Student: Which surface does this antibody Fv cover on its target, D-alanine--poly(phosphoribitol) ligase subunit 2 from Gammaproteobacteria?

The target sequence is: MENKIIEIISRVSKKKSEDILNNMSEKELWDSFAHLELILSLEEEFDLMLDPEEIAEMRTPLKVIEVIKDKI

The starting design is: VH: EVQLVESGGGLVQPGGSLRLSCAASGFTLSSYVMHWVRQAPGKGLEWVGWILSSKGLSDYADSVKGRFTISADTSKNTAYLQMNSLRAEDTAVYYCARHDNSMAYWGQGTLVTVSS VL: DIQMTQSPSSLSASVGDRVTITCRASQDIGGFLAWYQQKPGKAPKLLIYSADILESGVPSRFSGSGSGTDFTLTISSLQPEDFATYYCQQSSSVPVTFGQGTKVEIK

This is the structural model for those sequences.
């Protein structure tokens, strides 16, 4: 599950998975529109619905994982 | 085939209102970030705002905030730009665009002229 | 707001010339920059996104580089169809902003 989340982040950010893993608390790994693409990809992958407050919080890889884990 | 067609442009007096449409075909509009971008005659590009209607998210440039509203009708696969309190400086060709990595698909534009 | 300043505002060039257009951001935007081409009476066309990734269907003579505040669009050998206006655009933060444009004209 965490590996799949990192893979999706890597794809939308155009960064290698190892760079994501080394920057788990970094807020500037992707732009505002890659952020929206990330949200849509995660909803499709995990068959879930994220609300606007959750979407706004998911700005670091660590926070993305935390929010998705709480929704499964 | 992805297509975007803007309509609803025309001549309007200052203080007036106009609604632009962006009819989408070849994809589900609510699944993509849609932008509005305008270009005054002989000038550069100015971002107006965006919507992701499936999530109820949108945002606007400061120059139009409070006067313009972006919305969508999923049953018609169409986005809208409601323009109120129009000013001469709002005169421009208005484009809608679909976001893919950046603004990859654009309509042909529709001209809005705000003049006495 | 992040201001994007293009240089030069216009240039004249001959077919076959190497053309370089620069774009400077008022603050660090990482790699979150796109380049567009626009011909008179037409909508802009996306050329490059993420500073250096070529959009599908765009000729390989176009390339982008840069990170942070300084970015470059290069046309390695100018073709007749490349006479147009070019815009950079940042998406690091809202509001999205464009450079003022660079017009490339026939010498």
């Amino acid at each position: 599950m965490e590996n799949k989340i990192i893979e999706i982040i890597s794809r939308v950010s155009k960064k290698k998975s190892e760079d994501i893993l080394n920057n788990m608390s970094e807020k500037e790994l992707w732009d505002s529109f890659a952020h929206l693409e990330l949200i849509l990809s995660l909803e499709e992958e995990f068959d879930l619905m994220l609300d606007p407050e959750e979407i706004a919080e998911m700005r670091t890889p660590l926070k993305v994982i935390e929010v998705i884990k709480d929704k499964i | 085939e992805v297509q975007l067609v803007e309509s609803g442009g025309g001549l309007v007096q200052p203080g007036g209102s106009l609604r632009l449409s962006c009819a989408a075909s070849g994809f589900t509009l609510s699944s993509y970030v849609m932008h509005w971008v305008r270009q005054a005659p002989g000038k550069g590009l100015e971002w107006v705002g965006w919507i992701l209607s499936s999530k109820g998210l949108s945002d606007y440039a400061d120059s139009v905030k409070g006067r313009f509203t972006i919305s969508a009708d999923t049953s018609k696969n169409t986005a809208y730009l409601q323009m109120n309190s129009l000013r001469a400086e709002d005169t421009a060709v208005y484009y809608c665009a679909r976001h893919d990595n950046s603004m990859a698909y654009w309509g042909q534009g529709t001209l809005v002229t705000v003049s006495s | 707001d992040i201001q994007m300043t293009q240089s030069p505002s216009s240039l004249s060039a001959s077919v076959g010339d190497r053309v370089t257009i620069t774009c400077r951001a008022s603050q660090d935007i990482g790699g979150f920059l796109a380049w567009y081409q626009q011909k008179p009476g037409k909508a802009p066309k996306l050329l490059i996104y993420s500073a250096d990734i070529l959009e599908s269907g765009v000729p390989s003579r176009f390339s982008g580089s840069g990170s942070g505040t300084d970015f470059t669009l290069t046309i390695s050998s100018l073709q007749p169809e490349d006479f147009a206006t070019y815009y950079c655009q940042q998406s690091s933060s809202v509001p999205v902003t464009f450079g003022q444009g660079t017009k490339v004209e026939i010498k």

Tutor: It covers a helix bearing Phe33, Leu36, Leu40 and Glu43, plus loop residues Lys14, Trp30 and Asp31. Heavy Val33, His35, Trp50 and His99 surround target Phe33, along with light Ser91 and Val96. Numbering is sequential along each chain. All structures and binding effects here are computed, not measured.

Student: What does heavy serine 102 to alanine do?

Tutor: It brings a predicted gain and enters the template, the running best design. Neither side chain at this CDR-H3 position touches the target steadily, so contacts do not explain the benefit.

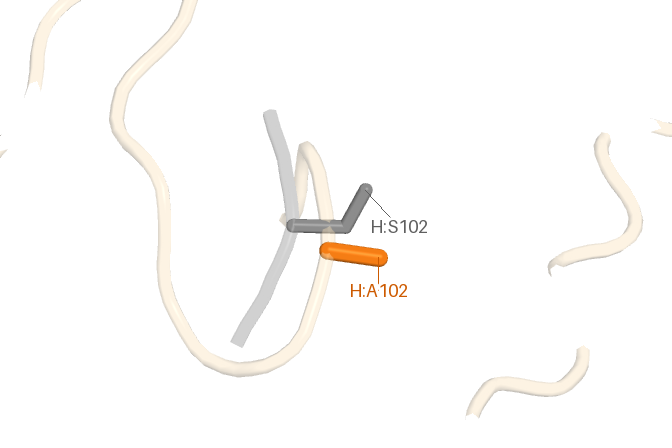
Heavy serine 102 to alanine, with no target residue near enough to draw; close-ups show old side chains gray, new ones orange and target residues blue. Only one of the repeated predictions is pictured each time, with dashes for its possible hydrogen bonds; the description keeps to bonds found in a majority of the models.

Student: And light serine 91 to isoleucine?

Tutor: That scores far below the template. In CDR-L3, serine hydrogen-bonds to target Asp31 and rests against Phe33. Isoleucine is bulkier and lacks the hydroxyl, and no reliable binding arrangement emerges.

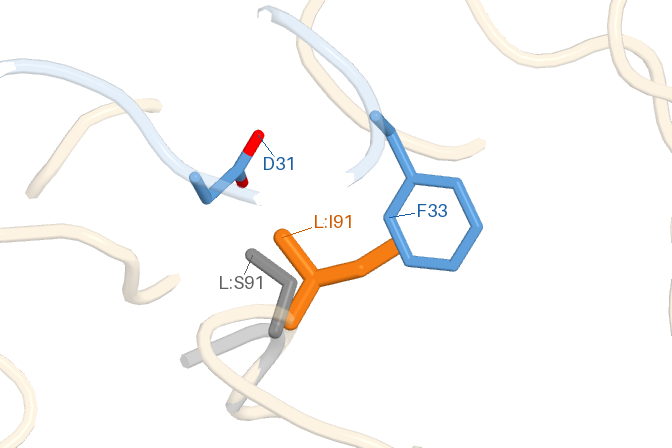
Light serine 91 to isoleucine, overlaid on the earlier pose beside target Asp31 and Phe33.

Student: What about light serine 91 to glycine?

Tutor: Predicted binding is much weaker, and the placement is again uncertain. Glycine adds no bulk, so losing serine's bond to target Asp31 may matter in itself.

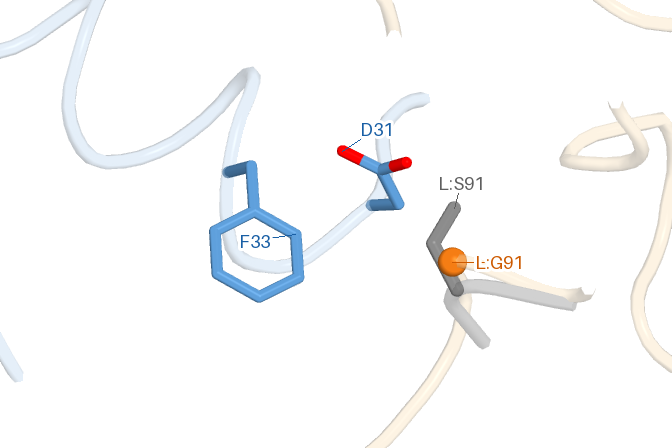
Light serine 91 to glycine, overlaid on the earlier pose beside target Asp31 and Phe33.

Student: How does light isoleucine 53 to arginine fare?

Tutor: It is predicted to be harmful. This CDR-L2 isoleucine lies against target Lys14. Arginine keeps that contact and hydrogen-bonds to the lysine's backbone, but placing positive charges together may cost more than the bond returns.

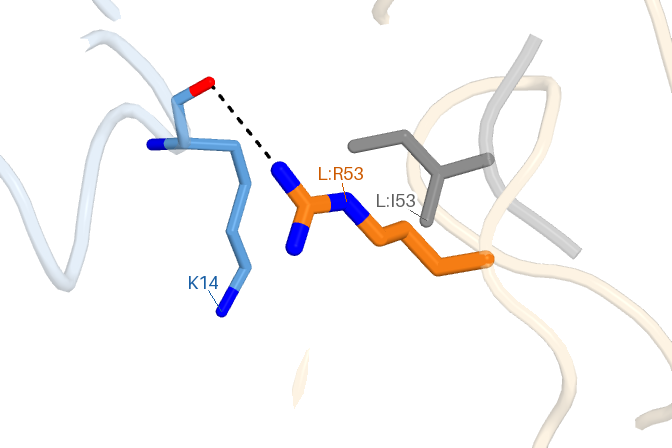
Light isoleucine 53 to arginine, with target Lys14.

Student: What happens with light phenylalanine 32 to valine?

Tutor: The result is a large predicted loss. The CDR-L1 ring leans on target Trp30 and Asp31. Valine is probably too short to replace it, and the complex has no dependable pose.

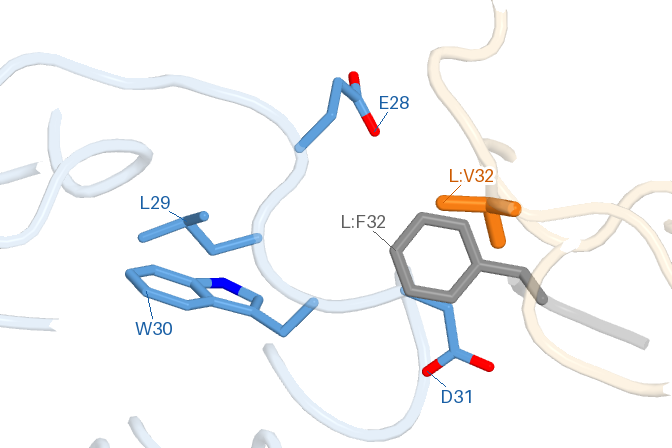
Light phenylalanine 32 to valine, with target Glu28, Leu29, Trp30 and Asp31.

Student: And heavy leucine 57 to methionine?

Tutor: It scores above the template and is kept. Leucine in CDR-H2 only grazes target Leu36, whereas the longer, flexible methionine settles against it, plausibly improving hydrophobic packing. The gain comes despite heavy Asp100 now lying near the similarly charged target Glu37.

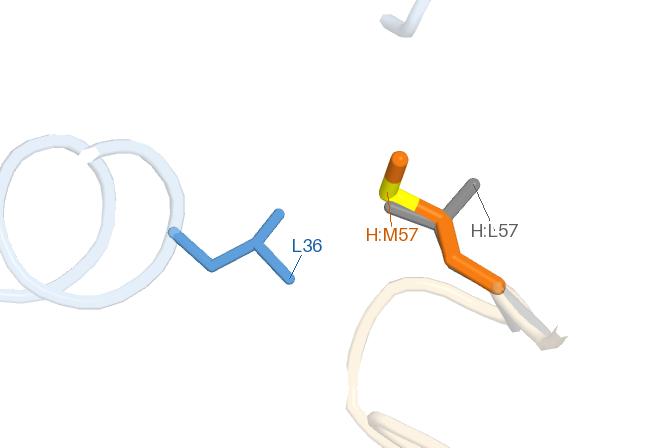
Heavy leucine 57 to methionine, with target Leu36.

Student: What of heavy leucine 52 to tyrosine?

Tutor: That is predicted to be very harmful. This CDR-H2 leucine nestles against target Leu36 and Leu40. Tyrosine yields no trustworthy pose, perhaps because its large, polar-tipped ring fits that greasy patch poorly.

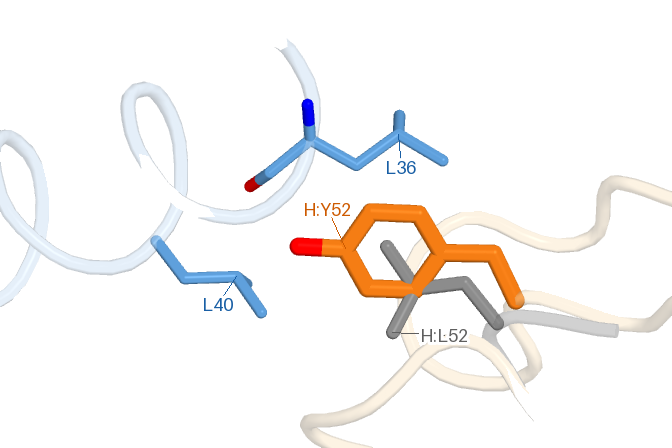
Heavy leucine 52 to tyrosine, overlaid on the earlier pose beside target Leu36 and Leu40.

Student: How about light serine 91 to threonine?

Tutor: Predicted binding is far weaker. Threonine retains the hydrogen bond to target Asp31 and the contact with Phe33, and heavy Asp100 no longer sits near target Glu37, so contacts do not account for the drop. Taken with isoleucine and glycine, this suggests the site needs both a hydroxyl and a small, unbranched shape.

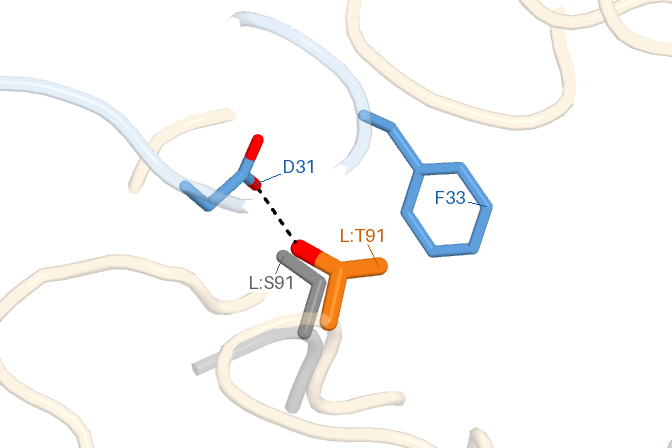
Light serine 91 to threonine, with target Asp31 and Phe33.

Student: What does heavy serine 31 to glycine change?

Tutor: It is predicted to be harmless, scoring about level, and the template stays as it is. Either residue in this CDR-H1 spot merely brushes target Leu40. Heavy Lys55 loses its contact with that leucine, at no evident cost.

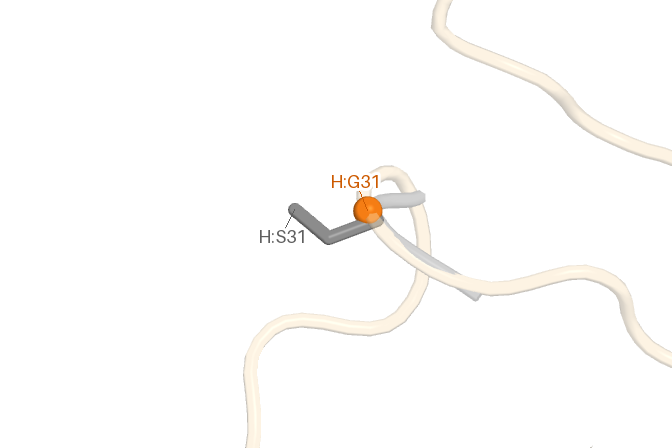
Heavy serine 31 to glycine, with no target residue near enough to draw.

Student: And heavy asparagine 101 to tryptophan?

Tutor: It gives a large predicted loss. In CDR-H3, asparagine hydrogen-bonds to target Lys14, and its backbone bonds to Glu37. Tryptophan leaves the docking uncertain; its bulk may disrupt this polar arrangement.

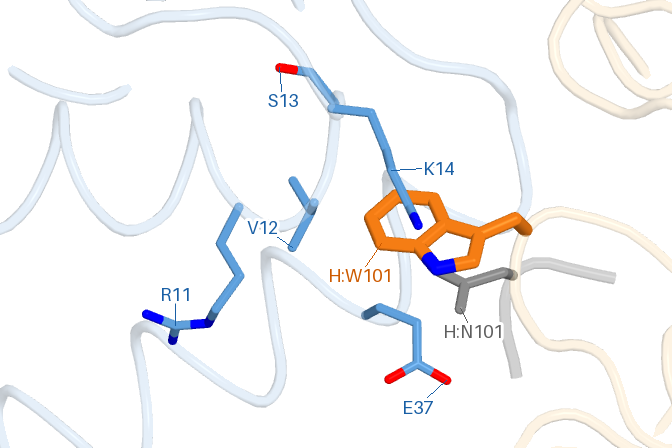
Heavy asparagine 101 to tryptophan, with target Lys14 and Glu37 among the nearby residues.

Student: How does heavy histidine 99 to tyrosine do?

Tutor: It scores below the template. Like the CDR-H3 histidine, tyrosine presses on target Phe33, and it also touches Ala34 and hydrogen-bonds to its backbone. Heavy Asp100 is no longer close to target Glu37 either. These apparently favorable changes leave the loss unexplained.

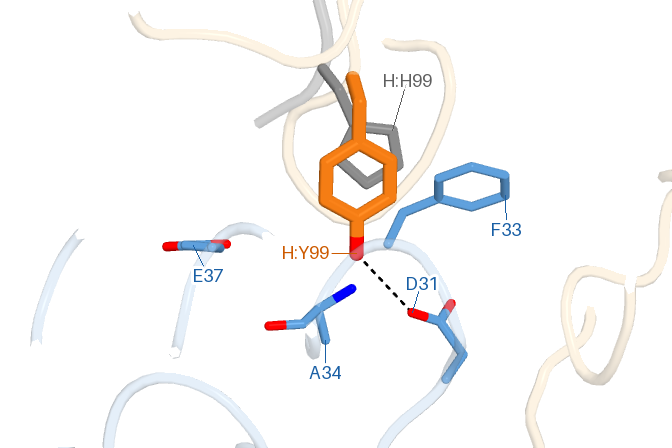
Heavy histidine 99 to tyrosine, with target Asp31, Phe33, Ala34 and Glu37.

Student: What about light phenylalanine 32 to tyrosine?

Tutor: Predicted binding is weaker. The ring leaves target Trp30 and Asp31 and just skims Glu37 as the antibody shifts. Heavy Trp50 gains a hydrogen bond to target Ser32, but heavy Val33 loses target Phe33 and Leu36, and heavy Leu52 loses Leu36. Even an added hydroxyl seems enough to unsettle the central packing.

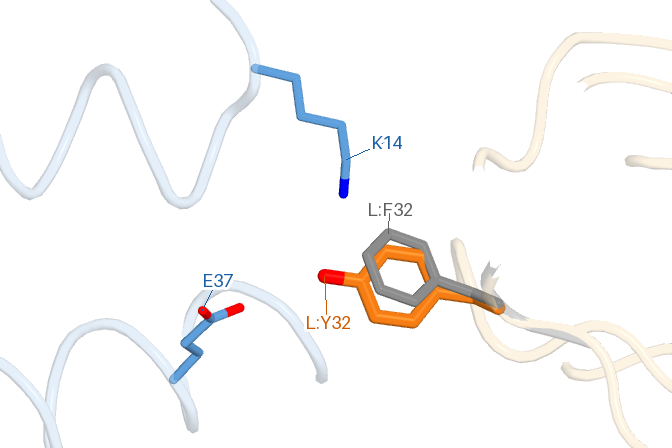
Light phenylalanine 32 to tyrosine, with the old binder overlaid on the new pose near target Lys14 and Glu37.

Student: And light phenylalanine 32 to glutamine?

Tutor: This is a predicted loss. Glutamine hydrogen-bonds to target Lys14 instead of covering Trp30 and Asp31. The pose moves again, separating heavy Val33 from target Phe33, and heavy Leu52 from target Leu36 and Leu40. The new polar contact apparently cannot compensate.

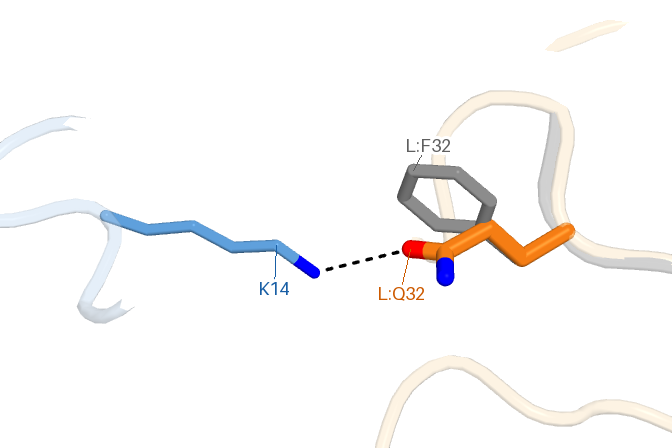
Light phenylalanine 32 to glutamine, with the old binder overlaid on the new pose near target Lys14.

Student: What does light phenylalanine 32 to arginine do?

Tutor: It scores far below the template. Arginine forms a salt bridge with target Glu37 but approaches the positive Lys14, and the shifted antibody loses the same hydrophobic contacts as with glutamine. Across these variants, phenylalanine appears to hold the whole interface in register.

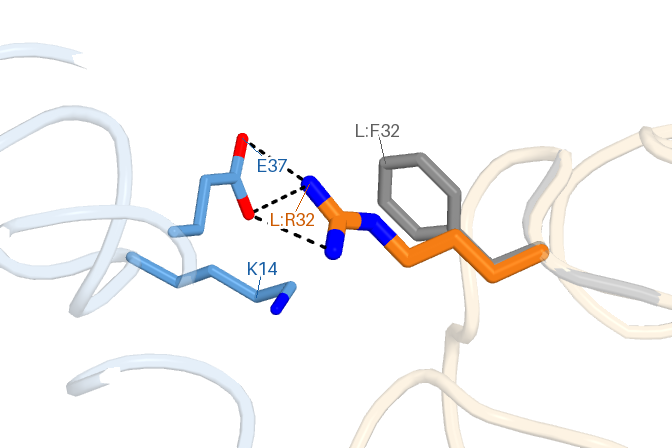
Light phenylalanine 32 to arginine, with the old binder overlaid on the new pose near target Lys14 and Glu37.

Student: How does heavy lysine 55 to arginine turn out?

Tutor: It is predicted to be very harmful. Both side chains in this CDR-H2 position touch target Leu40, form a salt bridge with Glu43 and hydrogen-bond to the backbone of Leu50. Arginine loses lysine's close packing against Glu43, while heavy Asp100 is no longer near target Glu37. Such modest differences hardly explain so large an effect.

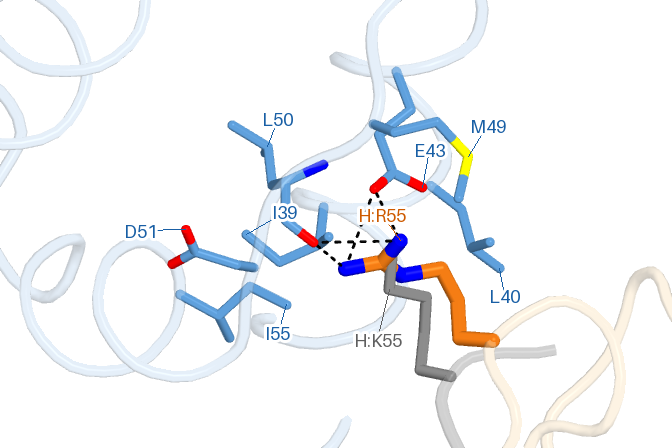
Heavy lysine 55 to arginine, with target Leu40, Glu43 and Leu50 among the nearby residues.

Student: And light glycine 30 to glutamine?

Tutor: Predicted binding is stronger, and the edit joins the template. Glycine in CDR-L1 makes no lasting contact, while glutamine reaches the backbone of target Glu28 with a hydrogen bond, probably securing the interface's edge. Heavy His99 also gains contact with target Glu37, and heavy Lys55 trades target Leu40 for Ile55.

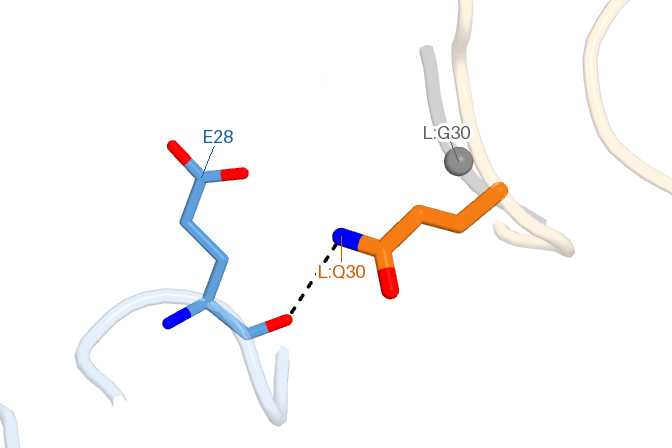
Light glycine 30 to glutamine, with target Glu28.

Student: Which design is best overall?

Tutor: The one combining heavy Ala102, heavy Met57 and light Gln30. It scores far above the start, with moderate confidence in its modelled interface.

Its sequence is: VH: EVQLVESGGGLVQPGGSLRLSCAASGFTLSSYVMHWVRQAPGKGLEWVGWILSSKGMSDYADSVKGRFTISADTSKNTAYLQMNSLRAEDTAVYYCARHDNAMAYWGQGTLVTVSS VL: DIQMTQSPSSLSASVGDRVTITCRASQDIQGFLAWYQQKPGKAPKLLIYSADILESGVPSRFSGSGSGTDFTLTISSLQPEDFATYYCQQSSSVPVTFGQGTKVEIK

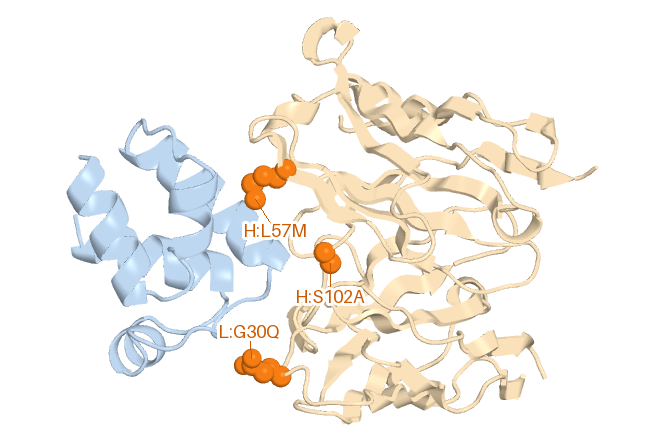
The final complex, with the target pale blue, the binder pale orange and side chains that differ from the start as orange spheres.

Student: So what does this target want from a binder?

Tutor: The predictions favor hydrophobic and aromatic cover over target Phe33, Leu36 and Leu40, supplied by heavy Val33, Trp50, Leu52, Met57 and His99, though Val33 and Trp50 are untested by edits. They favor phenylalanine at light 32 against target Trp30, small, hydrogen-bonding serine at light 91 for target Asp31, and alanine at heavy 102.

Around that core, they prefer heavy Lys55 for target Glu43, compact, polar heavy Asn101 and uncharged light Ile53 for target Lys14, and light Gln30 for the backbone of target Glu28. They argue against positive charge near target Lys14, larger rings at heavy 52, 99 or 101, and new polar bonds that cost central packing. Even conservative swaps at light 32, light 91 and heavy 55 are predicted to weaken binding.